Engineer: The starting design is a 94-residue minibinder against a globin family profile domain-containing protein from Toxocara canis.

Target: MGCEMSIPEPRHLNRNTVSPMKPSTITVKNISEGVKDVENKLFLNDHQKELIEKHWKQTLMLQKPDIFYRALFDTIASSSKAKEVLGVENFNNEQLAQWPKLKQISGGHCRFFEEIILTHHLANDQVFAASEQLGRIHAAFRKYGVKPHFLDIWRQLFQGYIEMLKFENADEARAHAEAWSILQNLVVSHMNVGYADEAQKLRRCQRGNKII

Starting binder: PESEAEQERRFNRRFRRFIRILLALVTNPARKRQLRFWLDFFGGDDLGEILEEDFGFDPRDAFSRDFDFAEFARRLFGFNLSDEIVDALEAEVD

Predicted structure:
Amino acid sequence: MGCEMSIPEPRHLNRNTVSPMKPSTITVKNISEGVKDVENKLFLNDHQKELIEKHWKQTLMLQKPDIFYRALFDTIASSSKAKEVLGVENFNNEQLAQWPKLKQISGGHCRFFEEIILTHHLANDQVFAASEQLGRIHAAFRKYGVKPHFLDIWRQLFQGYIEMLKFENADEARAHAEAWSILQNLVVSHMNVGYADEAQKLRRCQRGNKII
Amino acid sequence: PESEAEQERRFNRRFRRFIRILLALVTNPARKRQLRFWLDFFGGDDLGEILEEDFGFDPRDAFSRDFDFAEFARRLFGFNLSDEIVDALEAEVD
């Protein structure tokens, strides 16, 4: 739902510019510039890090202290496959809301973000390493972890709650939500690395045990 | 028609080439490390099982010629490339 907002693309074509049929040098340069532009937007800048840290206590935890619980609840409630993986396939929403592991898992999510934001100040190395390790943990403890497929669903639902936060300044609200979207991209994409690495290692270990 | 194993090999060759093109274009060391991981991963074992069971990619969709590399790159790497750039990259892959 949230990623389809149009980003104005640069107008590479000018009506006064006559382009030869399929000039590959021009196409390659446009691709390179487009990728570089995206790459520059894939990381938090210092202002974005300050926005997230500043607003953690005074906005996010004040207005939506249960955001991690709600995002996880919605993820599980929306997917029979997620329920099956977690062993709650027969739970209705009332039973799911009372499930002690929901609070445990979502509390872990909250502490993860609190640590990278407040303790590590969103330093890139710390965010990447912590996220990869969290991904490895999810692969190793599949009964207690959220698989990468459900992380993508979880991220979209979480971002929806971020976008509901009330700010006095609409420009600051938009900048804060954008910063969170970038942070979640960083966290989820590095969790995917850790998950895939660990999952592959575990399957190799299982094959080795069968041989022996 | 292609066997499932042939479809997987074709997908892996195409996706590895896509990753190599991105790797040549990105400059940030953390992004290079991430893309190198995926390049090695798609050269390894159990890809179909991990992608299907854990990442939710249907093998019939993921290994098709019509697979949406933009969506895949967004989900795996967090790269939000425009459809125009993705189309150009896929053309270079083919």

How does it sit?

Analyst: Every structure and binding effect here is a computational judgment, not a measurement. Binder Phe37, Trp38 and Phe41 lie along the target helix bearing Val193, Ala196 and Gln200. Acidic binder residues meet target Lys147, Arg203 and Arg207, while binder Leu22, Phe79 and Leu89 help cover the target stretch from Ile31 to Leu42. This is our first reference, the best design so far, on which substitutions are made.

Engineer: Take F37H with F79L. Phe37 rests on target Val193, Ala196 and Asp197, and Phe79 on target Val38 and Leu42. Is this a downgrade from the reference?

Analyst: Yes, a predicted downgrade. His37 loses target Ala196, and Leu79 loses target Val38. Thinner hydrophobic coverage at either site could be responsible.

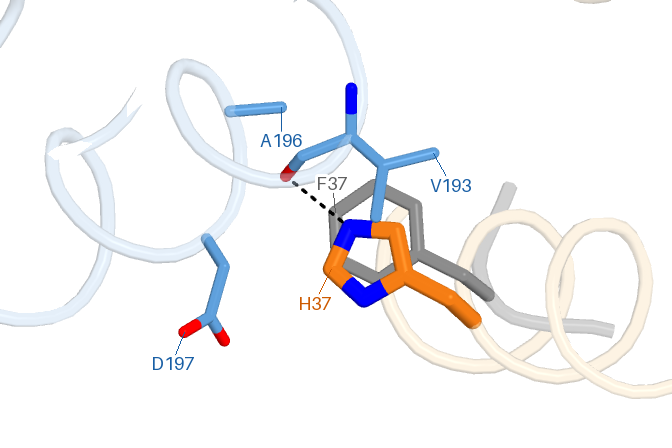
F37H beside target Val193, Ala196 and Asp197, with the old side chain gray, the new orange and target residues blue. Here and below, any dashes link polar atoms that lie close in one sampled model; the text follows the consensus of the predictions, so the two can differ.

Engineer: Now F37H comes with R75K. Arg75 forms a salt bridge with target Asp152 and a backbone hydrogen bond to target Asn192. Is the effect on affinity positive, negative or null?

Analyst: Negative, as modelled. His37 holds only target Val193. Lys75 keeps the backbone bond but trades the bridge for a hydrogen bond to target His149. Either loss may matter.

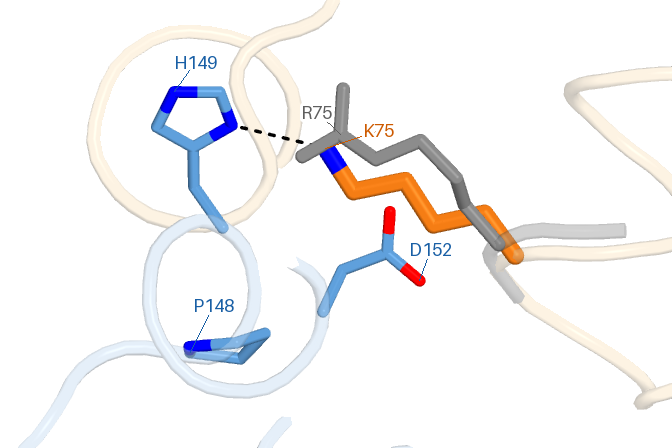
R75K with target Pro148, His149 and Asp152.

Engineer: Binder Trp38 covers target Asn192, Val193 and Ala196, and Phe41 covers target Ala196 and Gln200. How do W38M and F41Y change affinity?

Analyst: They are predicted to lower it sharply. The binder cannot be placed reliably, so its contacts are unknown. Removing the broad indole or adding a hydroxyl might disrupt this aromatic cluster.

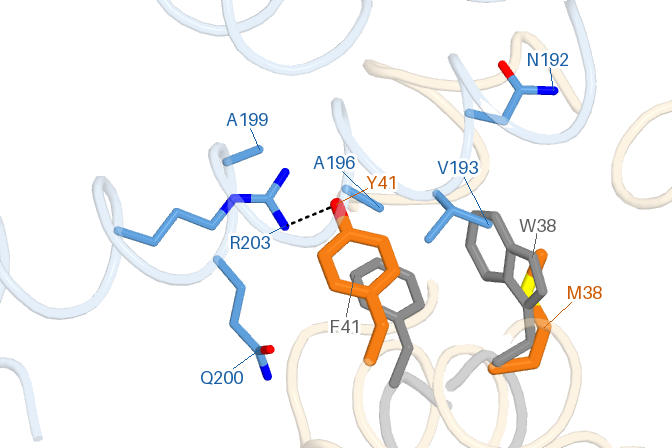
W38M and F41Y near target Asn192, Val193, Ala196 and Gln200.

Engineer: Consider R31L and G56T. Arg31 lies against target Leu42 and Phe43, while Gly56, in a loop, grazes target His149. Should we call this a downgrade?

Analyst: Yes, by prediction. Leu31 contacts target Glu39 and Leu42, and Thr56 hydrogen-bonds to target His149. However, binder Arg74 loses its bridge to target Asp152, which may help outweigh the gains.

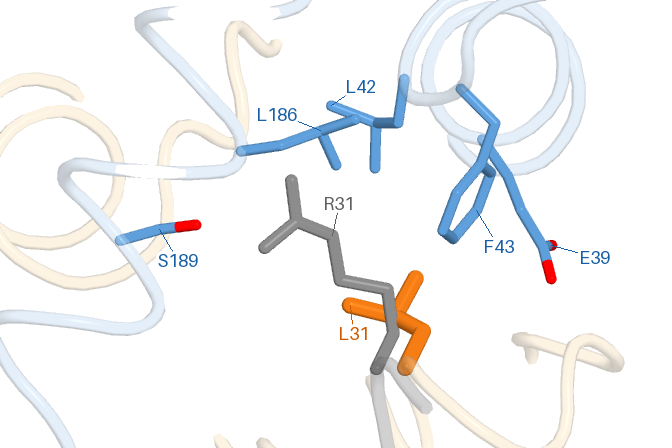
R31L with target Glu39, Leu42 and Phe43.

Engineer: Q34M and G78H alter marginal contacts, Gln34 with target Ser189 and Val193, and Gly78 with target Leu42, Asn185 and Ser189. Positive, negative or null?

Analyst: The computed effect is negative. Met34 settles on target Val193, and His78 adds packing and a hydrogen bond to target Arg155. Binder Arg74 again loses its bridge, and replacing a flexible glycine may strain the loop.

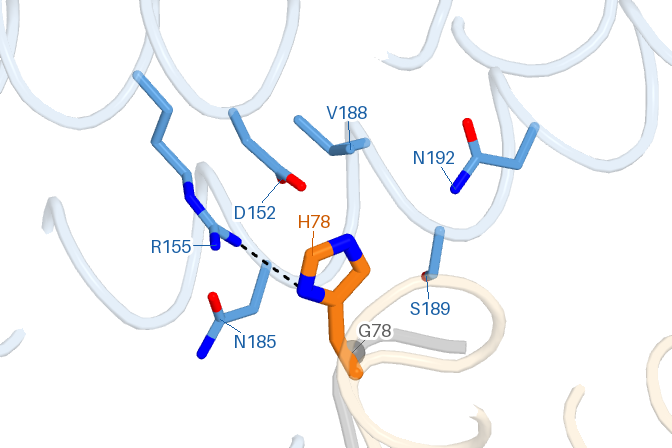
G78H among target Arg155, Asn185, Val188 and Ser189.

Engineer: Binder Phe55 touches target Pro148, Asn192 and Ala196. What happens to affinity with F55M, plus R75K at the bridge to target Asp152?

Analyst: It is expected to fall. Met55 gains a backbone bond with target His149 but packs only against target Pro148, and Lys75 forms no bridge. The ring's breadth and arginine's reach may both be useful.

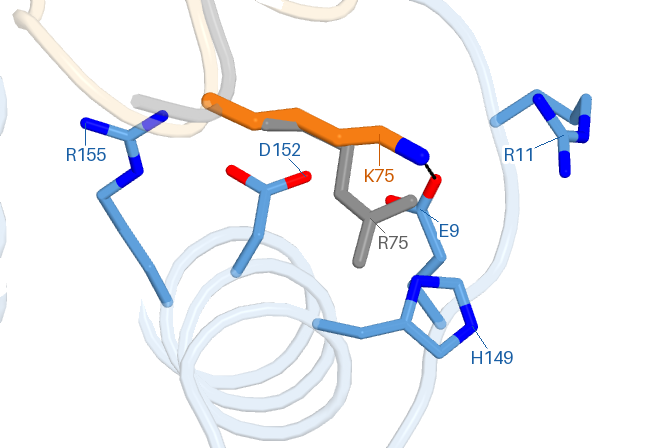
R75K near target His149, Asp152 and Arg155.

Engineer: Next are R31H and D46Q. Arg31 meets target Leu42 and Phe43, while Asp46 touches target Arg203 and pairs with target Arg207. A downgrade?

Analyst: No, essentially a lateral move in the predictions, so the reference stays. His31 hydrogen-bonds to target Glu39, and Gln46 to target Arg207. The new bond at 31 may offset the lost charge pair.

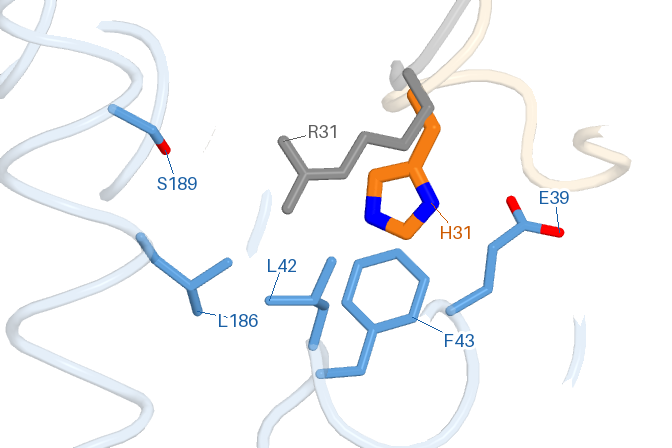
R31H with target Glu39, Leu42 and Phe43.

Engineer: R31T replaces that same arginine, and G44S changes a loop glycine that skims target Gln200. Is the effect positive, negative or null?

Analyst: Positive, as computed, and both substitutions enter the reference. Thr31 hydrogen-bonds to target Glu39, while Ser44 only brushes target Gln200 and Arg204. A compact donor may suit that glutamate, though histidine also bonded there and neither substitution is isolated.

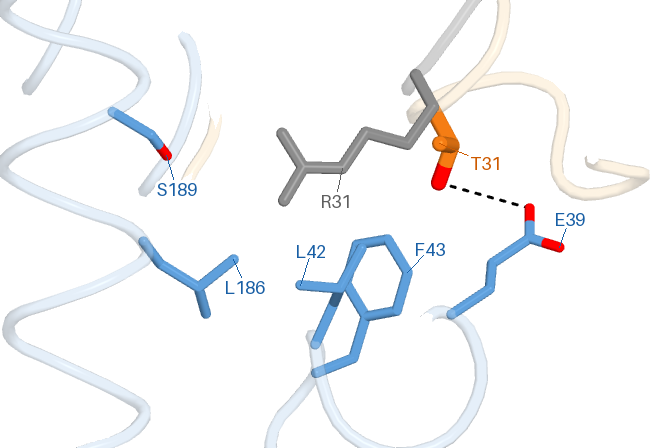
R31T with target Glu39, Leu42 and Phe43.

Engineer: Binder Asp54 now bridges target Arg142 and Lys147 and hydrogen-bonds to target His149 and Tyr195. How does affinity respond to D54Q, with F41Y over target Ala196 and Gln200?

Analyst: A large drop is predicted. Tyr41 keeps those contacts, but Gln54 retains only packing against target Tyr195. Losing the carboxylate's network is a plausible cause, although F41Y also featured in the earlier steep decline.

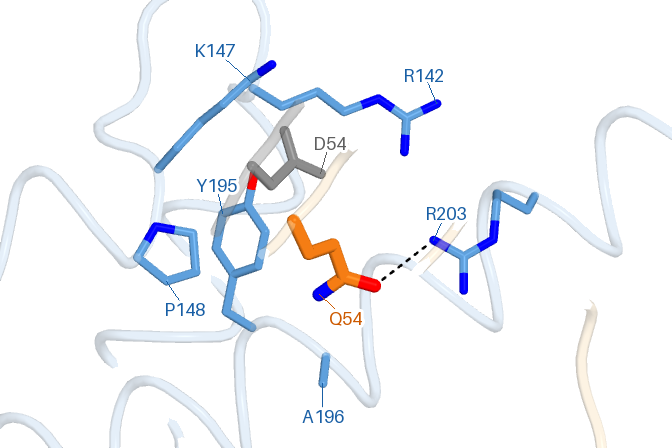
D54Q among target Arg142, Lys147 and Tyr195.

Engineer: In the design with E2S and F77H, the original Glu2 has no lasting contact and Phe77 scarcely reaches target Ser189. Is it a downgrade?

Analyst: Yes, a modelled downgrade. Ser2 and His77 engage the target as little as their predecessors, so the contacts do not explain it.

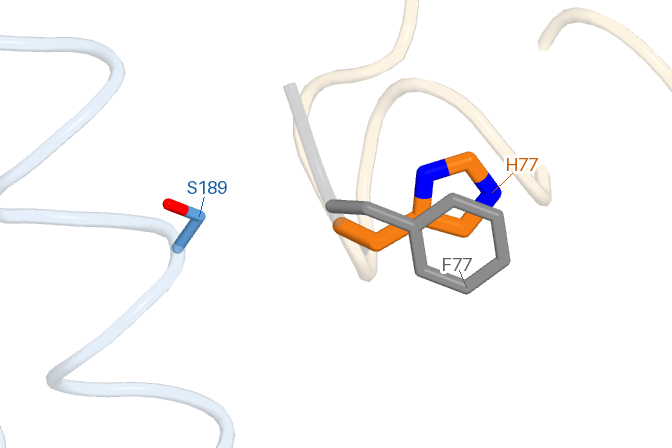
F77H beside target Ser189.

Engineer: Take V26H and F55Y. Val26 leans on target Glu39, and Phe55 on target Pro148, Asn192, Tyr195 and Ala196. Positive, negative or null?

Analyst: Strongly negative, by prediction. His26 hydrogen-bonds to target Glu39, and Tyr55 to the backbone of target Asn192. Yet Tyr55 loses target Ala196, and binder Leu22 leaves target Val35. The polar bonds seem poor compensation for nonpolar packing.

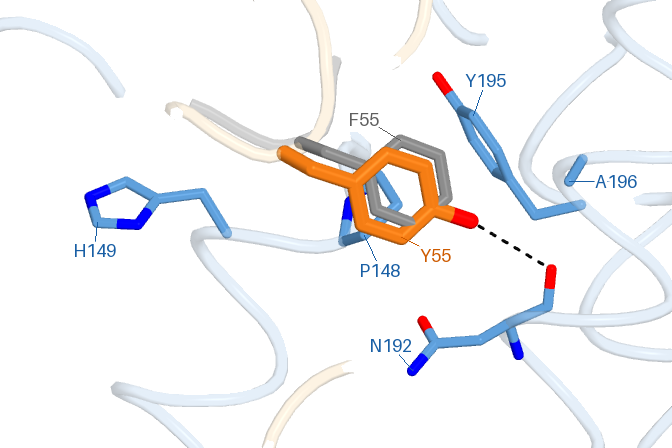
F55Y among target Pro148, Asn192, Tyr195 and Ala196.

Engineer: How do V26A and G56Y change affinity, given Val26 against target Glu39 and Gly56 just reaching target His149?

Analyst: They probably lower it, the predictions say. Tyr56 spreads over target Lys81, His149 and Phe150, but Ala26 makes little contact and binder Leu22 again leaves target Val35. Valine may help seat that region, or position 56 may need glycine's flexibility.

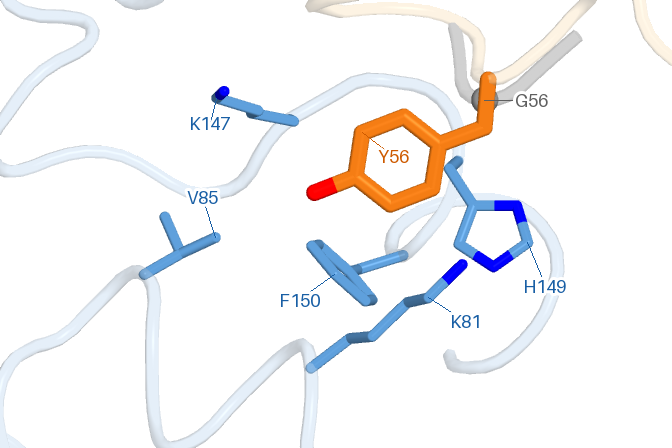
G56Y with target Lys81, His149 and Phe150.

Engineer: Now F37H, over target Val193, Ala196 and Asp197, joins S64P, at a loop serine without a stable target contact. Is that a downgrade?

Analyst: Yes, a large predicted one, with no dependable placement of the binder. Every His37 design has fallen behind, suggesting this patch prefers a nonpolar ring, though proline could also distort the loop.

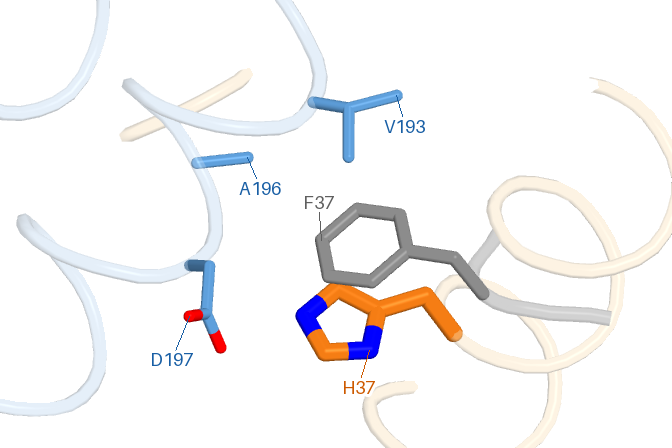
F37H laid onto the earlier design's pose, with target Val193, Ala196 and Asp197.

Engineer: What about S44E and R60S? Ser44 lightly touches target Gln200 and Arg204, and Arg60 has no consistent target partner. Positive, negative or null?

Analyst: Null, as modelled, so neither is kept. Glu44 bridges to target Arg204, but binder Glu49 loses its bridge to target Arg203. One charge pair may simply replace another.

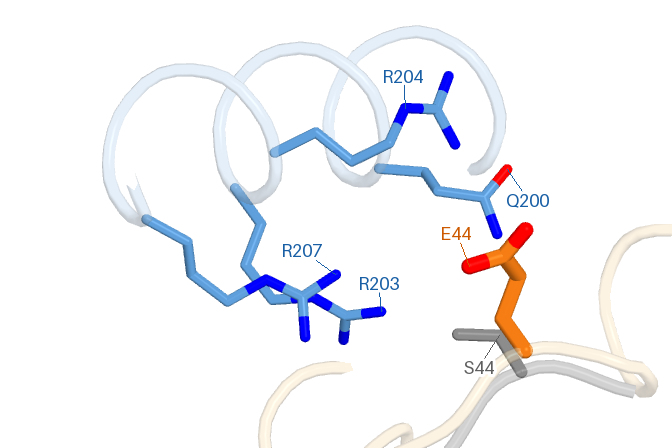
S44E near target Gln200, Arg203, Arg204 and Arg207.

Engineer: Binder Thr27 makes a backbone hydrogen bond to target Glu39, and Phe79 covers target Val38 and Leu42. What do T27D and F79V do to affinity?

Analyst: They are expected to reduce it. Asp27 keeps the bond and pairs with target Lys36, but puts negative charge beside target Glu39. Val79 hardly reaches either of the ring's partners. Repulsion and lost bulk are both plausible costs.

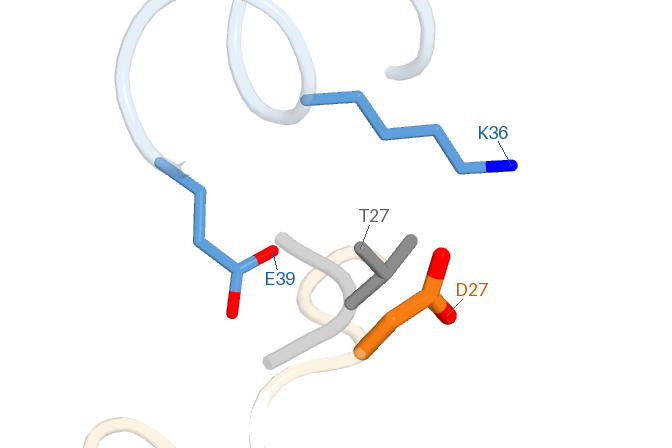
T27D with target Lys36 and Glu39.

Engineer: Consider Q34K and V86A. Gln34 now rests on target Val193, while Val86 has no persistent target contact. Is this design a downgrade?

Analyst: No, a predicted upgrade, and it becomes the reference. Lys34 keeps the packing and hydrogen-bonds to target Ser189, while Ala86 stays off the interface. Lysine's carbon chain and donor tip may serve both partners, as methionine could not, though V86A may contribute.

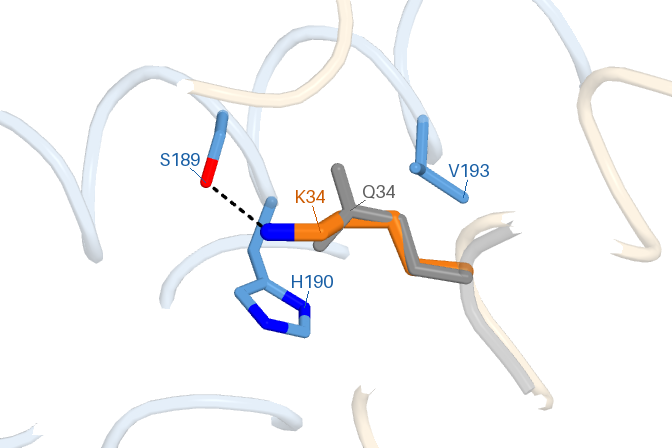
Q34K with target Ser189, His190 and Val193.

Engineer: With F77W and A88S, the old Phe77 grazes target Ser189 and Ala88 sits against target Ile31. Is the effect positive, negative or null?

Analyst: Negative, by computation. Trp77 adds no real contact, Ser88 stays on target Ile31, and binder Leu81 loses target Val38. A hydroxyl may suit isoleucine poorly, or the larger ring may shift its neighbors.

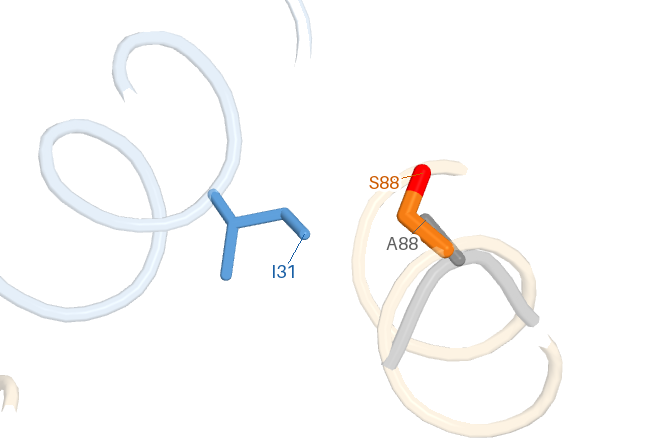
A88S beside target Ile31, with the old binder laid onto the new pose.

Engineer: Which design is best overall?

Analyst: The one carrying R31T, Q34K, G44S and V86A. It is predicted to be far better than the start, with a confidently modelled interface.

Final binder: PESEAEQERRFNRRFRRFIRILLALVTNPATKRKLRFWLDFFGSDDLGEILEEDFGFDPRDAFSRDFDFAEFARRLFGFNLSDEIADALEAEVD

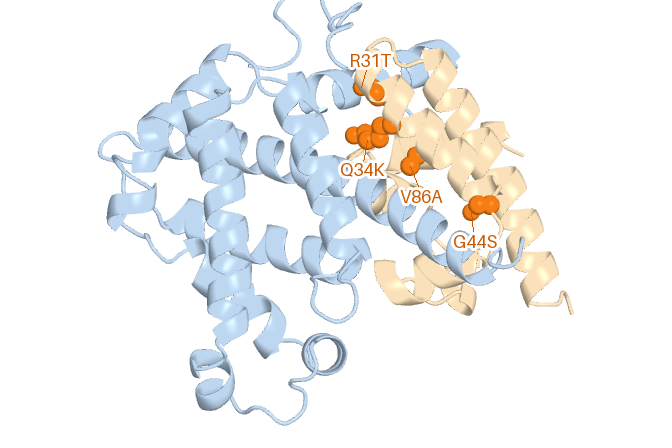
The final complex, with the target pale blue, the binder pale orange and side chains differing from the start as orange spheres.

Engineer: What does this target want from a binder?

Analyst: Substitutions came in pairs, so individual preferences are inferences. The predictions favor keeping binder Phe37, Trp38, Phe41 and Phe55 along the target helix around Ala196, and binder Phe79 over target Val38 and Leu42. They favor an acid at binder 54 facing target Arg142 and Lys147, and arginines at binder 74 and 75 facing target Asp152. The gains came with hydrogen-bond donors: a small one at binder 31 for target Glu39, a long one at 34 for target Ser189, and Ser44, which bonds to target Gln200 in the final design.

They disfavor shrinking those aromatics or making them more polar, neutralizing binder Asp54, and enlarging binder Gly56 or Gly78. Designs replacing binder Val26 or Phe77 also fall behind. A new contact, on its own, is no sign of stronger predicted binding.